Nanobody variants against UPF0248 protein A7316_03630

The target is UPF0248 protein A7316_03630 from unclassified Candidatus Altiarchaeales, possibly a single domain of it.

Target sequence: MGKIDFEKEVMEKDALNRIMWDPKLNPDDFEICYADRSELKRVNFSDIRVDGDFMVMGDKIIPVHRIRKIIRKGRVVWDKRRV

Starting nanobody, numbered sequentially along the chain: QVQLVESGGGSVQAGGSLRLSCAASGNIRSIDVVGWFRQAPGKEREGVAALITISGNTYYADSVKGRFTVSLDNAKNTVYLQMNSLKPEDTALYYCAAQKKGTGPISPRPKYWDYWGQGTQVTVSA

Predicted structure:
Amino acid sequence: MGKIDFEKEVMEKDALNRIMWDPKLNPDDFEICYADRSELKRVNFSDIRVDGDFMVMGDKIIPVHRIRKIIRKGRVVWDKRRV
Amino acid sequence: QVQLVESGGGSVQAGGSLRLSCAASGNIRSIDVVGWFRQAPGKEREGVAALITISGNTYYADSVKGRFTVSLDNAKNTVYLQMNSLKPEDTALYYCAAQKKGTGPISPRPKYWDYWGQGTQVTVSA
Repeated sequence: MGKIDFEKEVMEKDALNRIMWDPKLNPDDFEICYADRSELKRVNFSDIRVDGDFMVMGDKIIPVHRIRKIIRKGRVVWDKRRV
Repeated sequence: QVQLVESGGGSVQAGGSLRLSCAASGNIRSIDVVGWFRQAPGKEREGVAALITISGNTYYADSVKGRFTVSLDNAKNTVYLQMNSLKPEDTALYYCAAQKKGTGPISPRPKYWDYWGQGTQVTVSA
């Protein structure tokens, strides 16, 4: 089994779409770190609904461009600063 | 509760087309994703296509991209799967499925889907 590599996924949306629909990936393994006002927050990918350019979490709607890091099984696999 | 009833299955020769329909009834305002799955004999149920009801955004399995189109008729509360350029490998029992609002990710994994139809058979002969 090879490593999961998101380096070529420049846009946040593309990385999220891969997590959603790549049959080799388990959404339960992923967490999303995003900027919310002045705070950095962390959410399980399984608790969000991605719809185009937005993440829906209950009553909150957060633009995907607010994502700072994507984490798989405790390891960072995508980082906005590496763009 | 939501009920989903598929129709439109049948037999067709390779290269042909079929359109599946899925009529939704009950508390349909409680769902926000609809989609199609399929299961061939001896294989796992796999995701085929999904559509977010409010935005119209769609997702497809790689094996059907360019050949299948999912769509929604809000007036009729009916989800369609247009299947073109059919291949023998598309032979399967096709299921309509839906997710409740605010539940997990859109995924080809069956565990994230709350409502299921009973399926309609599609058979593609060489």

All structures and outcomes here are computed predictions, and none has been checked by experiment.

1. Asn57 to Leu, in the binder's CDR2, makes no appreciable difference to the predicted interface. Asn57 hydrogen bonds to target Asp51, whereas leucine has no polar side-chain group and only grazes Asp51 and Gly52. Binder Val33 also loses its packing against target Arg49. The hydrogen bond appears dispensable, perhaps because binder Ser55 also serves Asp51. The starting design remains the parent.

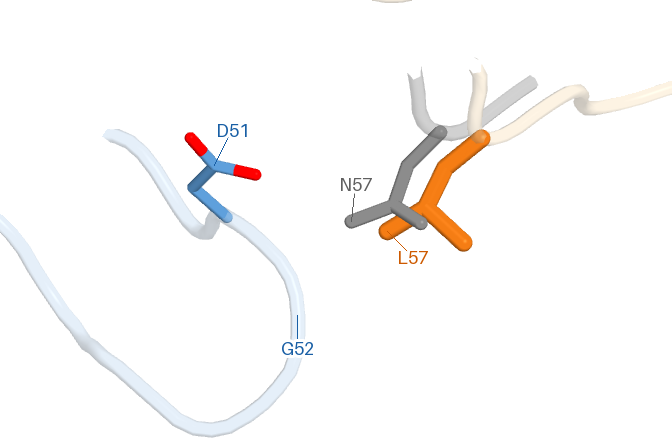
Asn57 to Leu beside target Asp51 and Gly52, with the old side chain in gray, the new one in orange and target residues in blue. These views use one predicted model apiece and draw its polar contacts as dashes; some don't hold up in repeat predictions, and the text doesn't count them.

2. Ile106 to Asp, in CDR3, is predicted to destabilize the complex. Isoleucine packs against target Trp21 and Arg49, but with aspartate the nanobody has no reliable modelled placement. Although a nearby arginine might seem to invite an acid, the likely problem is the cost of stripping water from a charged group to set it against the tryptophan ring. Ile106 stays.

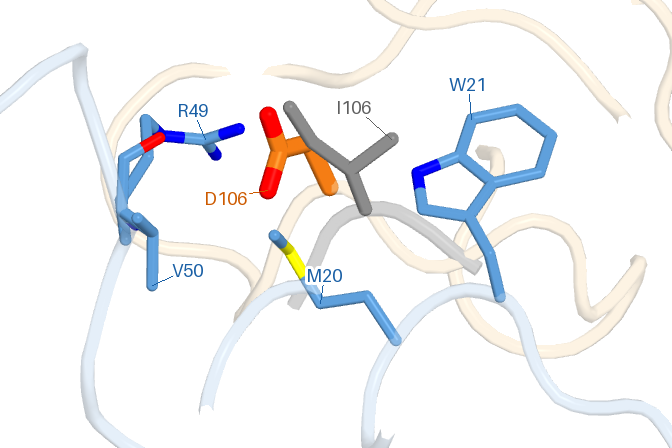
Ile106 to Asp, with target Met20, Trp21, Arg49 and Val50.

3. Gly104 to Asp, also in CDR3, scores level with the parent. Position 104 hydrogen bonds to target Arg49 through its backbone, and aspartate keeps that bond without adding a salt bridge. Elsewhere, binder Thr103 loses its hydrogen bonds to Arg49, and binder Val33 no longer packs there. The loop seems to have room for a side chain but gains nothing from this one, and the parent is unchanged.

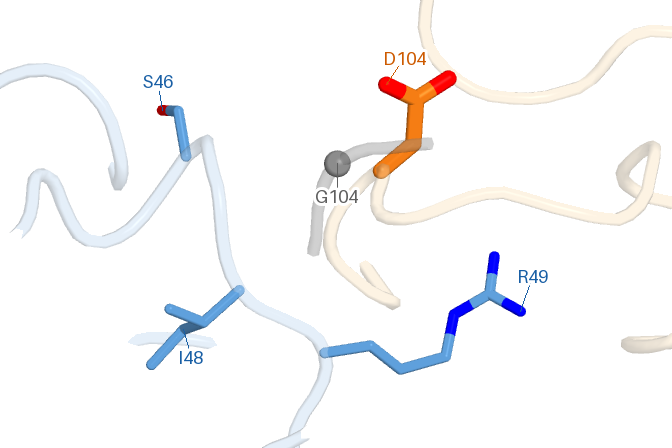
Gly104 to Asp, with target Ser46, Ile48 and Arg49.

4. Ile106 to Thr gives neither a predicted gain nor a loss. The smaller threonine trades firm packing on target Trp21 and Arg49 for glancing contact with them and with Met20 and Val50. Binder Tyr59 gains a hydrogen bond to the backbone of target Gly52, and binder Tyr112 bonds to target Ser46. Binder Arg109 shifts from target Pro23 and Asn26 toward Pro27, while binder Thr103 gives up its side-chain bond to Arg49. These exchanges may cancel, and threonine's lack of charge may explain why it fares better than aspartate. The mutation is not kept.

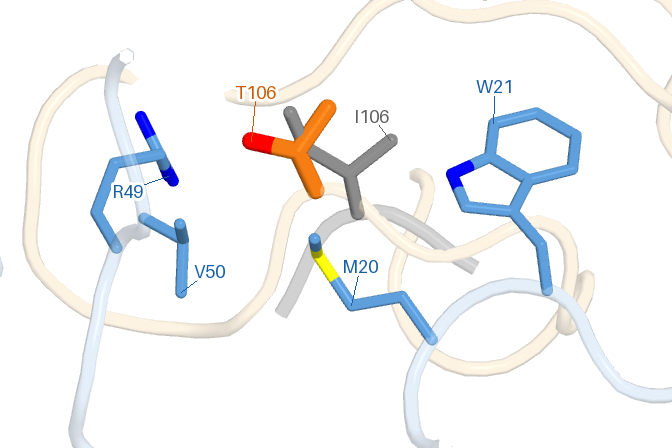
Ile106 to Thr, with target Met20, Trp21, Arg49 and Val50.

5. With Ser107 to Phe, in CDR3, the variant scores about the same as the parent. Serine only brushes target Met20, Trp21 and Pro27, while the phenyl ring packs on Met20, a suitably nonpolar partner. Binder Tyr59 adds a hydrogen bond to the backbone of target Gly52, and binder Arg109 picks up target Asp22 and Pro27. Against that, binder Ala50 leaves target Trp21 and binder Thr103 loses its bonds to target Arg49. The new packing seems to be offset by the losses, so Ser107 stays.

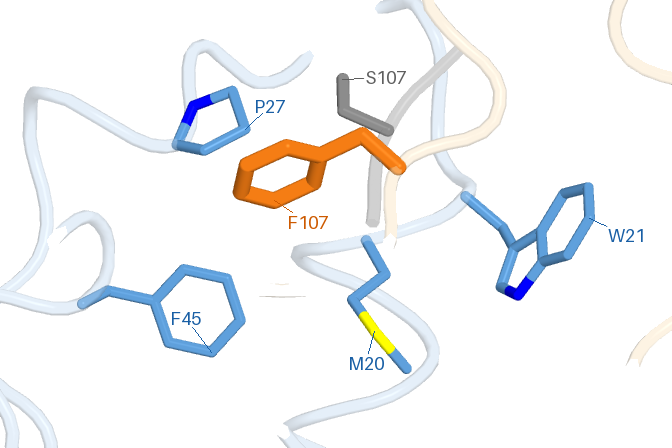
Ser107 to Phe, with target Met20, Trp21, Pro27 and Phe45.

6. Thr103 to Asp, in CDR3, leaves predicted stability essentially where it was. Threonine hydrogen bonds to target Arg49 through both backbone and side chain, and aspartate retains only the backbone bond. Binder Tyr59 again reaches the backbone of target Gly52. As at position 104, placing an acid near Arg49 does not produce a salt bridge, possibly because binder Asp32 already pairs with that arginine. The parent stands.

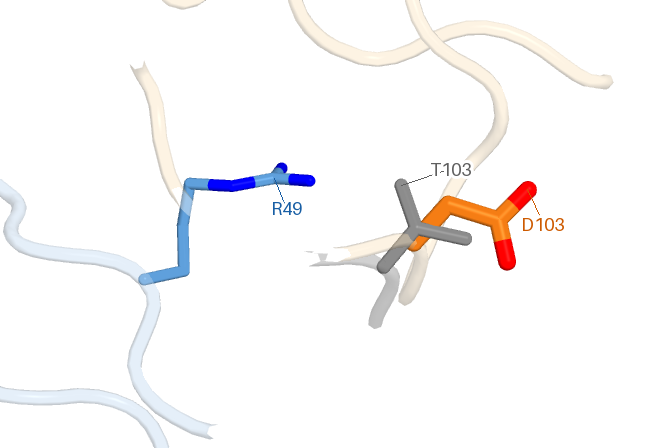
Thr103 to Asp, with target Arg49.

7. Val33 to Leu, in CDR1, is neutral in the prediction. Valine packs against target Arg49, yet the longer leucine makes only marginal contact, which suggests that shape matters more than reach here. Binder Ile106 gains packing on target Met20, but binder Thr103 loses its bonds to Arg49 and binder Arg109 its bond to the backbone of target Pro23. Val33 is retained.

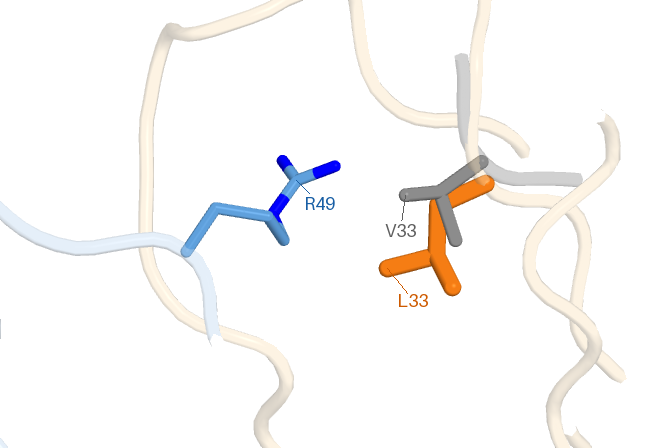
Val33 to Leu, with target Arg49.

8. Pro105 to Trp, in CDR3, scores below the parent. Proline rests against target Pro27, Phe45 and Ser46, and the tryptophan variant yields no dependable model of the complex. The indole may be too large for this spot, and removing proline also frees a backbone angle that may help shape the loop. This variant cannot separate the two explanations, and it is dropped.

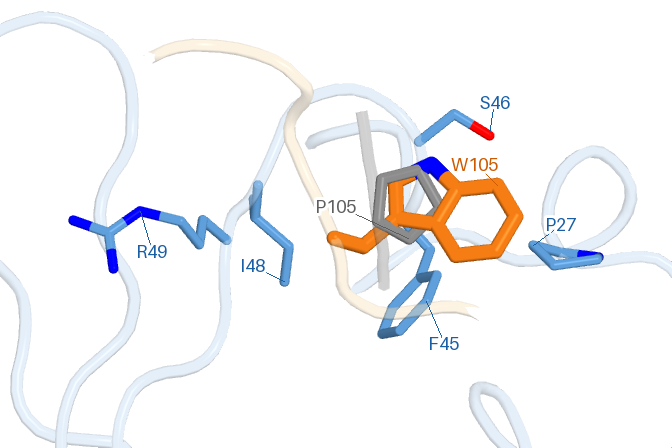
Pro105 to Trp, with target Pro27, Phe45, Ser46, Ile48 and Arg49.

9. Arg109 to Gln, in CDR3, produces no clear predicted change. Arginine hydrogen bonds to the backbone of target Pro23 and Leu25 and packs on Asn26. The shorter glutamine merely skims Leu25, Asn26 and Pro27, and binder Thr103 also loses its bonds to target Arg49. The contacts do not explain why so much can go at so little cost. The starting design is still the parent.

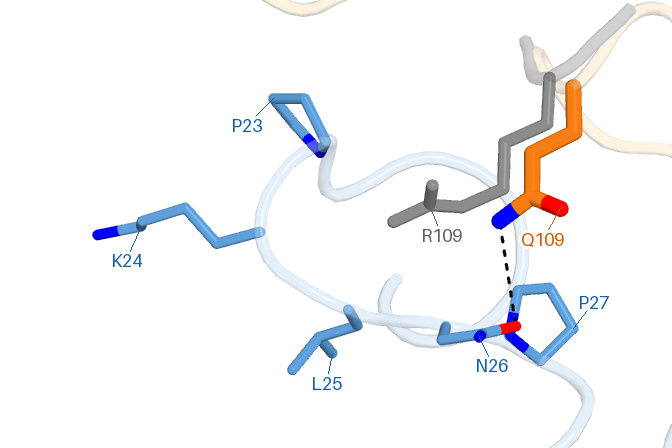
Arg109 to Gln, with target Pro23, Lys24, Leu25, Asn26 and Pro27.

10. Ile106 to His scores on a par with the parent. In place of isoleucine's packing on target Trp21 and Arg49, histidine packs on Met20, bonds to Trp21 through its own backbone and hydrogen bonds to the backbone of Val50. Binder Ser107 gains a bond to the Met20 backbone, binder Tyr59 moves from Met20 to target Asn17, and binder Thr103 loses its side-chain bond to Arg49. Together with threonine and aspartate, this suggests that the site accepts polarity but not a negative charge. Ile106 is kept.

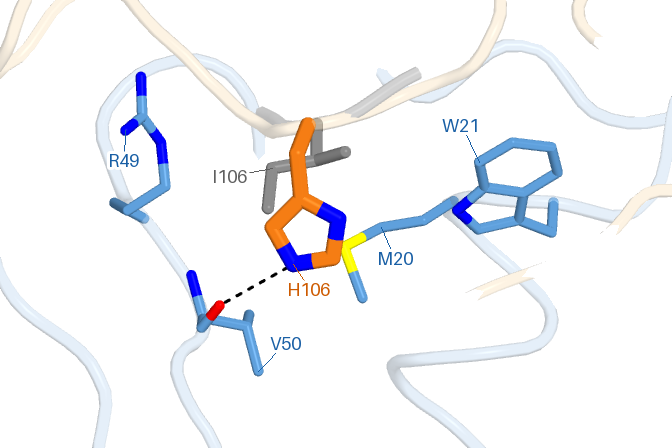
Ile106 to His, with target Met20, Trp21, Arg49 and Val50.

11. Ile52 to Val, in CDR2, brings a predicted gain. Both side chains pack on target Asp51, so valine preserves the contact with one carbon fewer. The new feature is a hydrogen bond from binder Tyr59 to Asp51. Trimming the side chain plausibly lets the tyrosine hydroxyl approach the aspartate, giving the acid a polar partner in place of excess hydrocarbon. The Val52 variant becomes the parent.

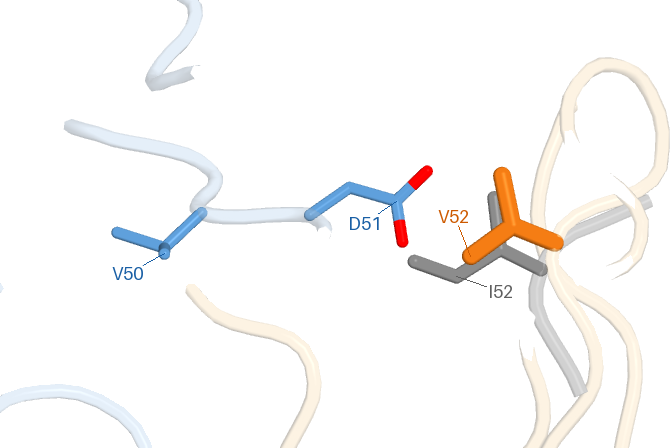
Ile52 to Val, with target Val50 and Asp51.

12. Ser55 to Leu, in CDR2, causes a large predicted loss. The serine hydroxyl hydrogen bonds to target Asp51, and with leucine the model no longer settles on a convincing complex. A bulky nonpolar group probably both deprives the carboxylate of a partner and crowds it. The same replacement was tolerated at binder position 57 in the starting design, so the residues around Asp51 appear unequal in importance. The parent keeps Ser55.

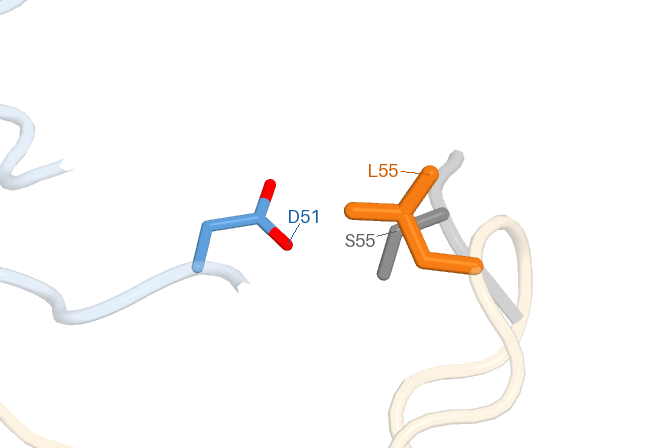
Ser55 to Leu, with target Asp51.

13. For Lys111 to Trp, in CDR3, the prediction is a less stable complex. Lysine forms a salt bridge with target Asp28, while the tryptophan variant cannot be placed on the target with confidence. A rigid, uncharged ring is likely a poor substitute for a flexible amine next to this acid, though lost charge and added bulk could both contribute. The Val52 parent stands.

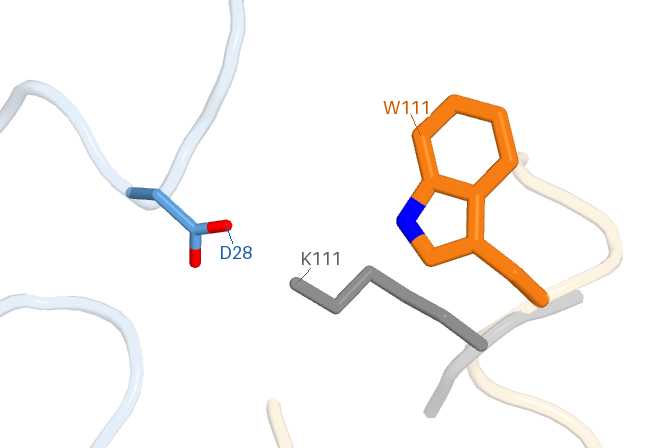
Lys111 to Trp, with target Asp28.

14. Gln99 to Leu, in CDR3, scores above the parent. Glutamine hydrogen bonds to target Arg49, and leucine packs against it instead. Binder Thr103 also gains packing on target Val56. Arginine offers a hydrocarbon stem and a flat face as well as a charge, and with binder Asp32 available to pair with that charge, nonpolar contact may be worth more than another hydrogen bond. Leu99 joins Val52 in the new parent.

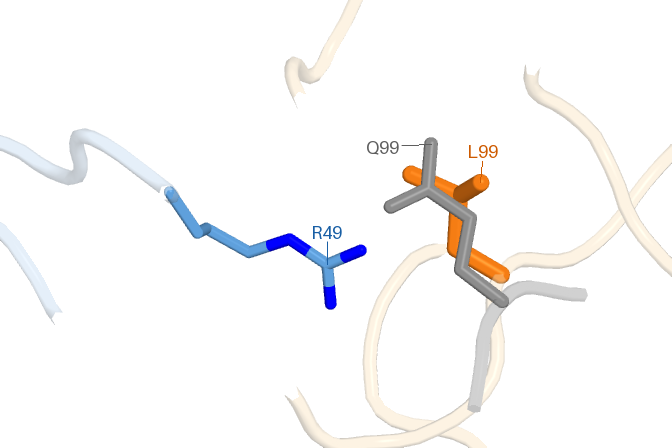
Gln99 to Leu, with target Arg49.

15. Ser107 to Leu falls far below the parent in predicted stability. Serine lies lightly against target Met20, Trp21 and Pro27, and leucine leaves the complex without a trustworthy modelled arrangement. Size alone is an unlikely cause, since the larger phenylalanine was tolerated, although in an earlier parent. A branched side chain may fit less well than a flat ring, but the contacts do not settle this. The mutation is discarded.

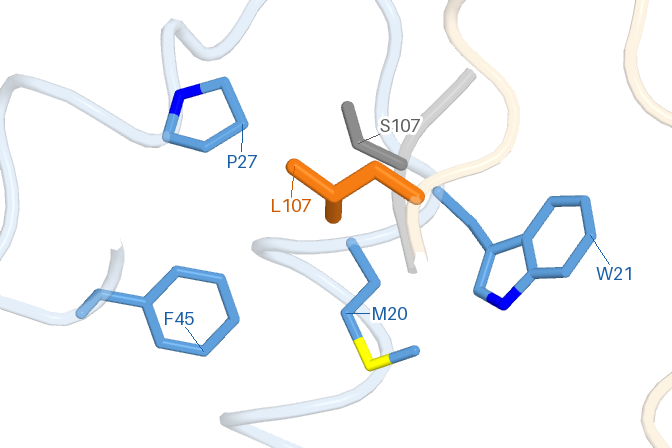
Ser107 to Leu, with target Met20, Trp21, Pro27 and Phe45.

16. Pro108 to Val, in CDR3, is predicted to stabilize the complex. Proline packs on target Trp21. Valine keeps that contact, adds packing on target Pro23 and forms a backbone-to-backbone hydrogen bond with target Met20. Unlike proline, valine has a backbone NH to donate, which probably accounts for the bond and may underlie the gain. Binder Ile106 also packs on Met20, while binder Val33 packs on target Arg49 and binder Thr103 gains a side-chain bond to it. In exchange, Thr103 leaves target Ile48 and Val56, and binder Gly104 loses a backbone bond with Ile48. Val108 is carried forward.

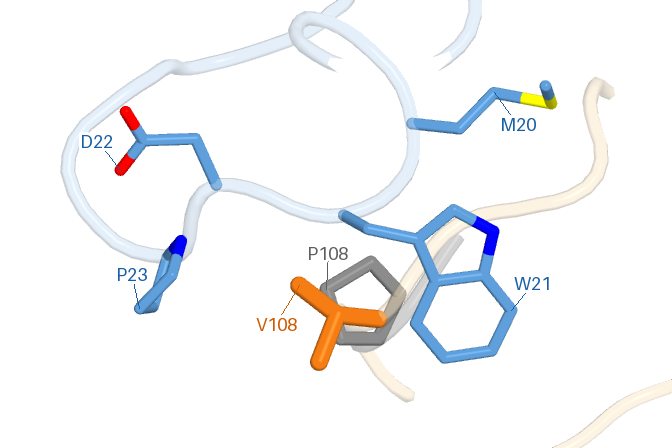
Pro108 to Val, with target Met20, Trp21, Asp22 and Pro23.

The best design combines Ile52 to Val, Gln99 to Leu and Pro108 to Val. It scores far above the starting nanobody, and its interface is predicted with confidence.

Final sequence: QVQLVESGGGSVQAGGSLRLSCAASGNIRSIDVVGWFRQAPGKEREGVAALVTISGNTYYADSVKGRFTVSLDNAKNTVYLQMNSLKPEDTALYYCAALKKGTGPISVRPKYWDYWGQGTQVTVSA

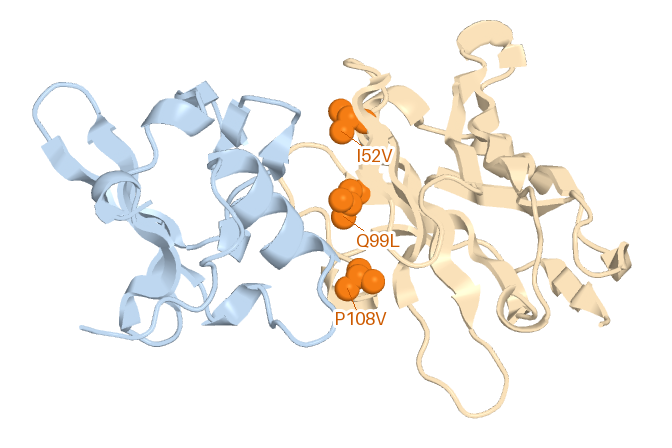
The whole final complex, with the target in pale blue, the binder in pale orange and the side chains that differ from the start as orange spheres.

The predictions favor a binder that covers target Met20 and Trp21 with uncharged, mostly nonpolar side chains. Binder Tyr59, Ile106 and Val108 do this, with Ala50 and Ala61 also against the tryptophan and Val108 bonding to the Met20 backbone. Target Arg49 suits a mixture of a salt bridge from binder Asp32, backbone hydrogen bonds from CDR3, and packing from Val33, Leu99 and Ile106. Extra acids at binder positions 103 and 104 add nothing.

Around target Asp51, the models favor a small hydrogen-bonding residue at binder position 55 and a compact nonpolar one at 52. Target Asp28 is met by the positive charge of binder Lys111 and by hydrogen bonds from Tyr112, while binder Pro105 fits against target Phe45 and Ser46. Binder positions 33, 57 and 109 tolerate the replacements tried. The predictions argue against aspartate at 106, tryptophan at 105 or 111, and above all leucine at 55 or 107.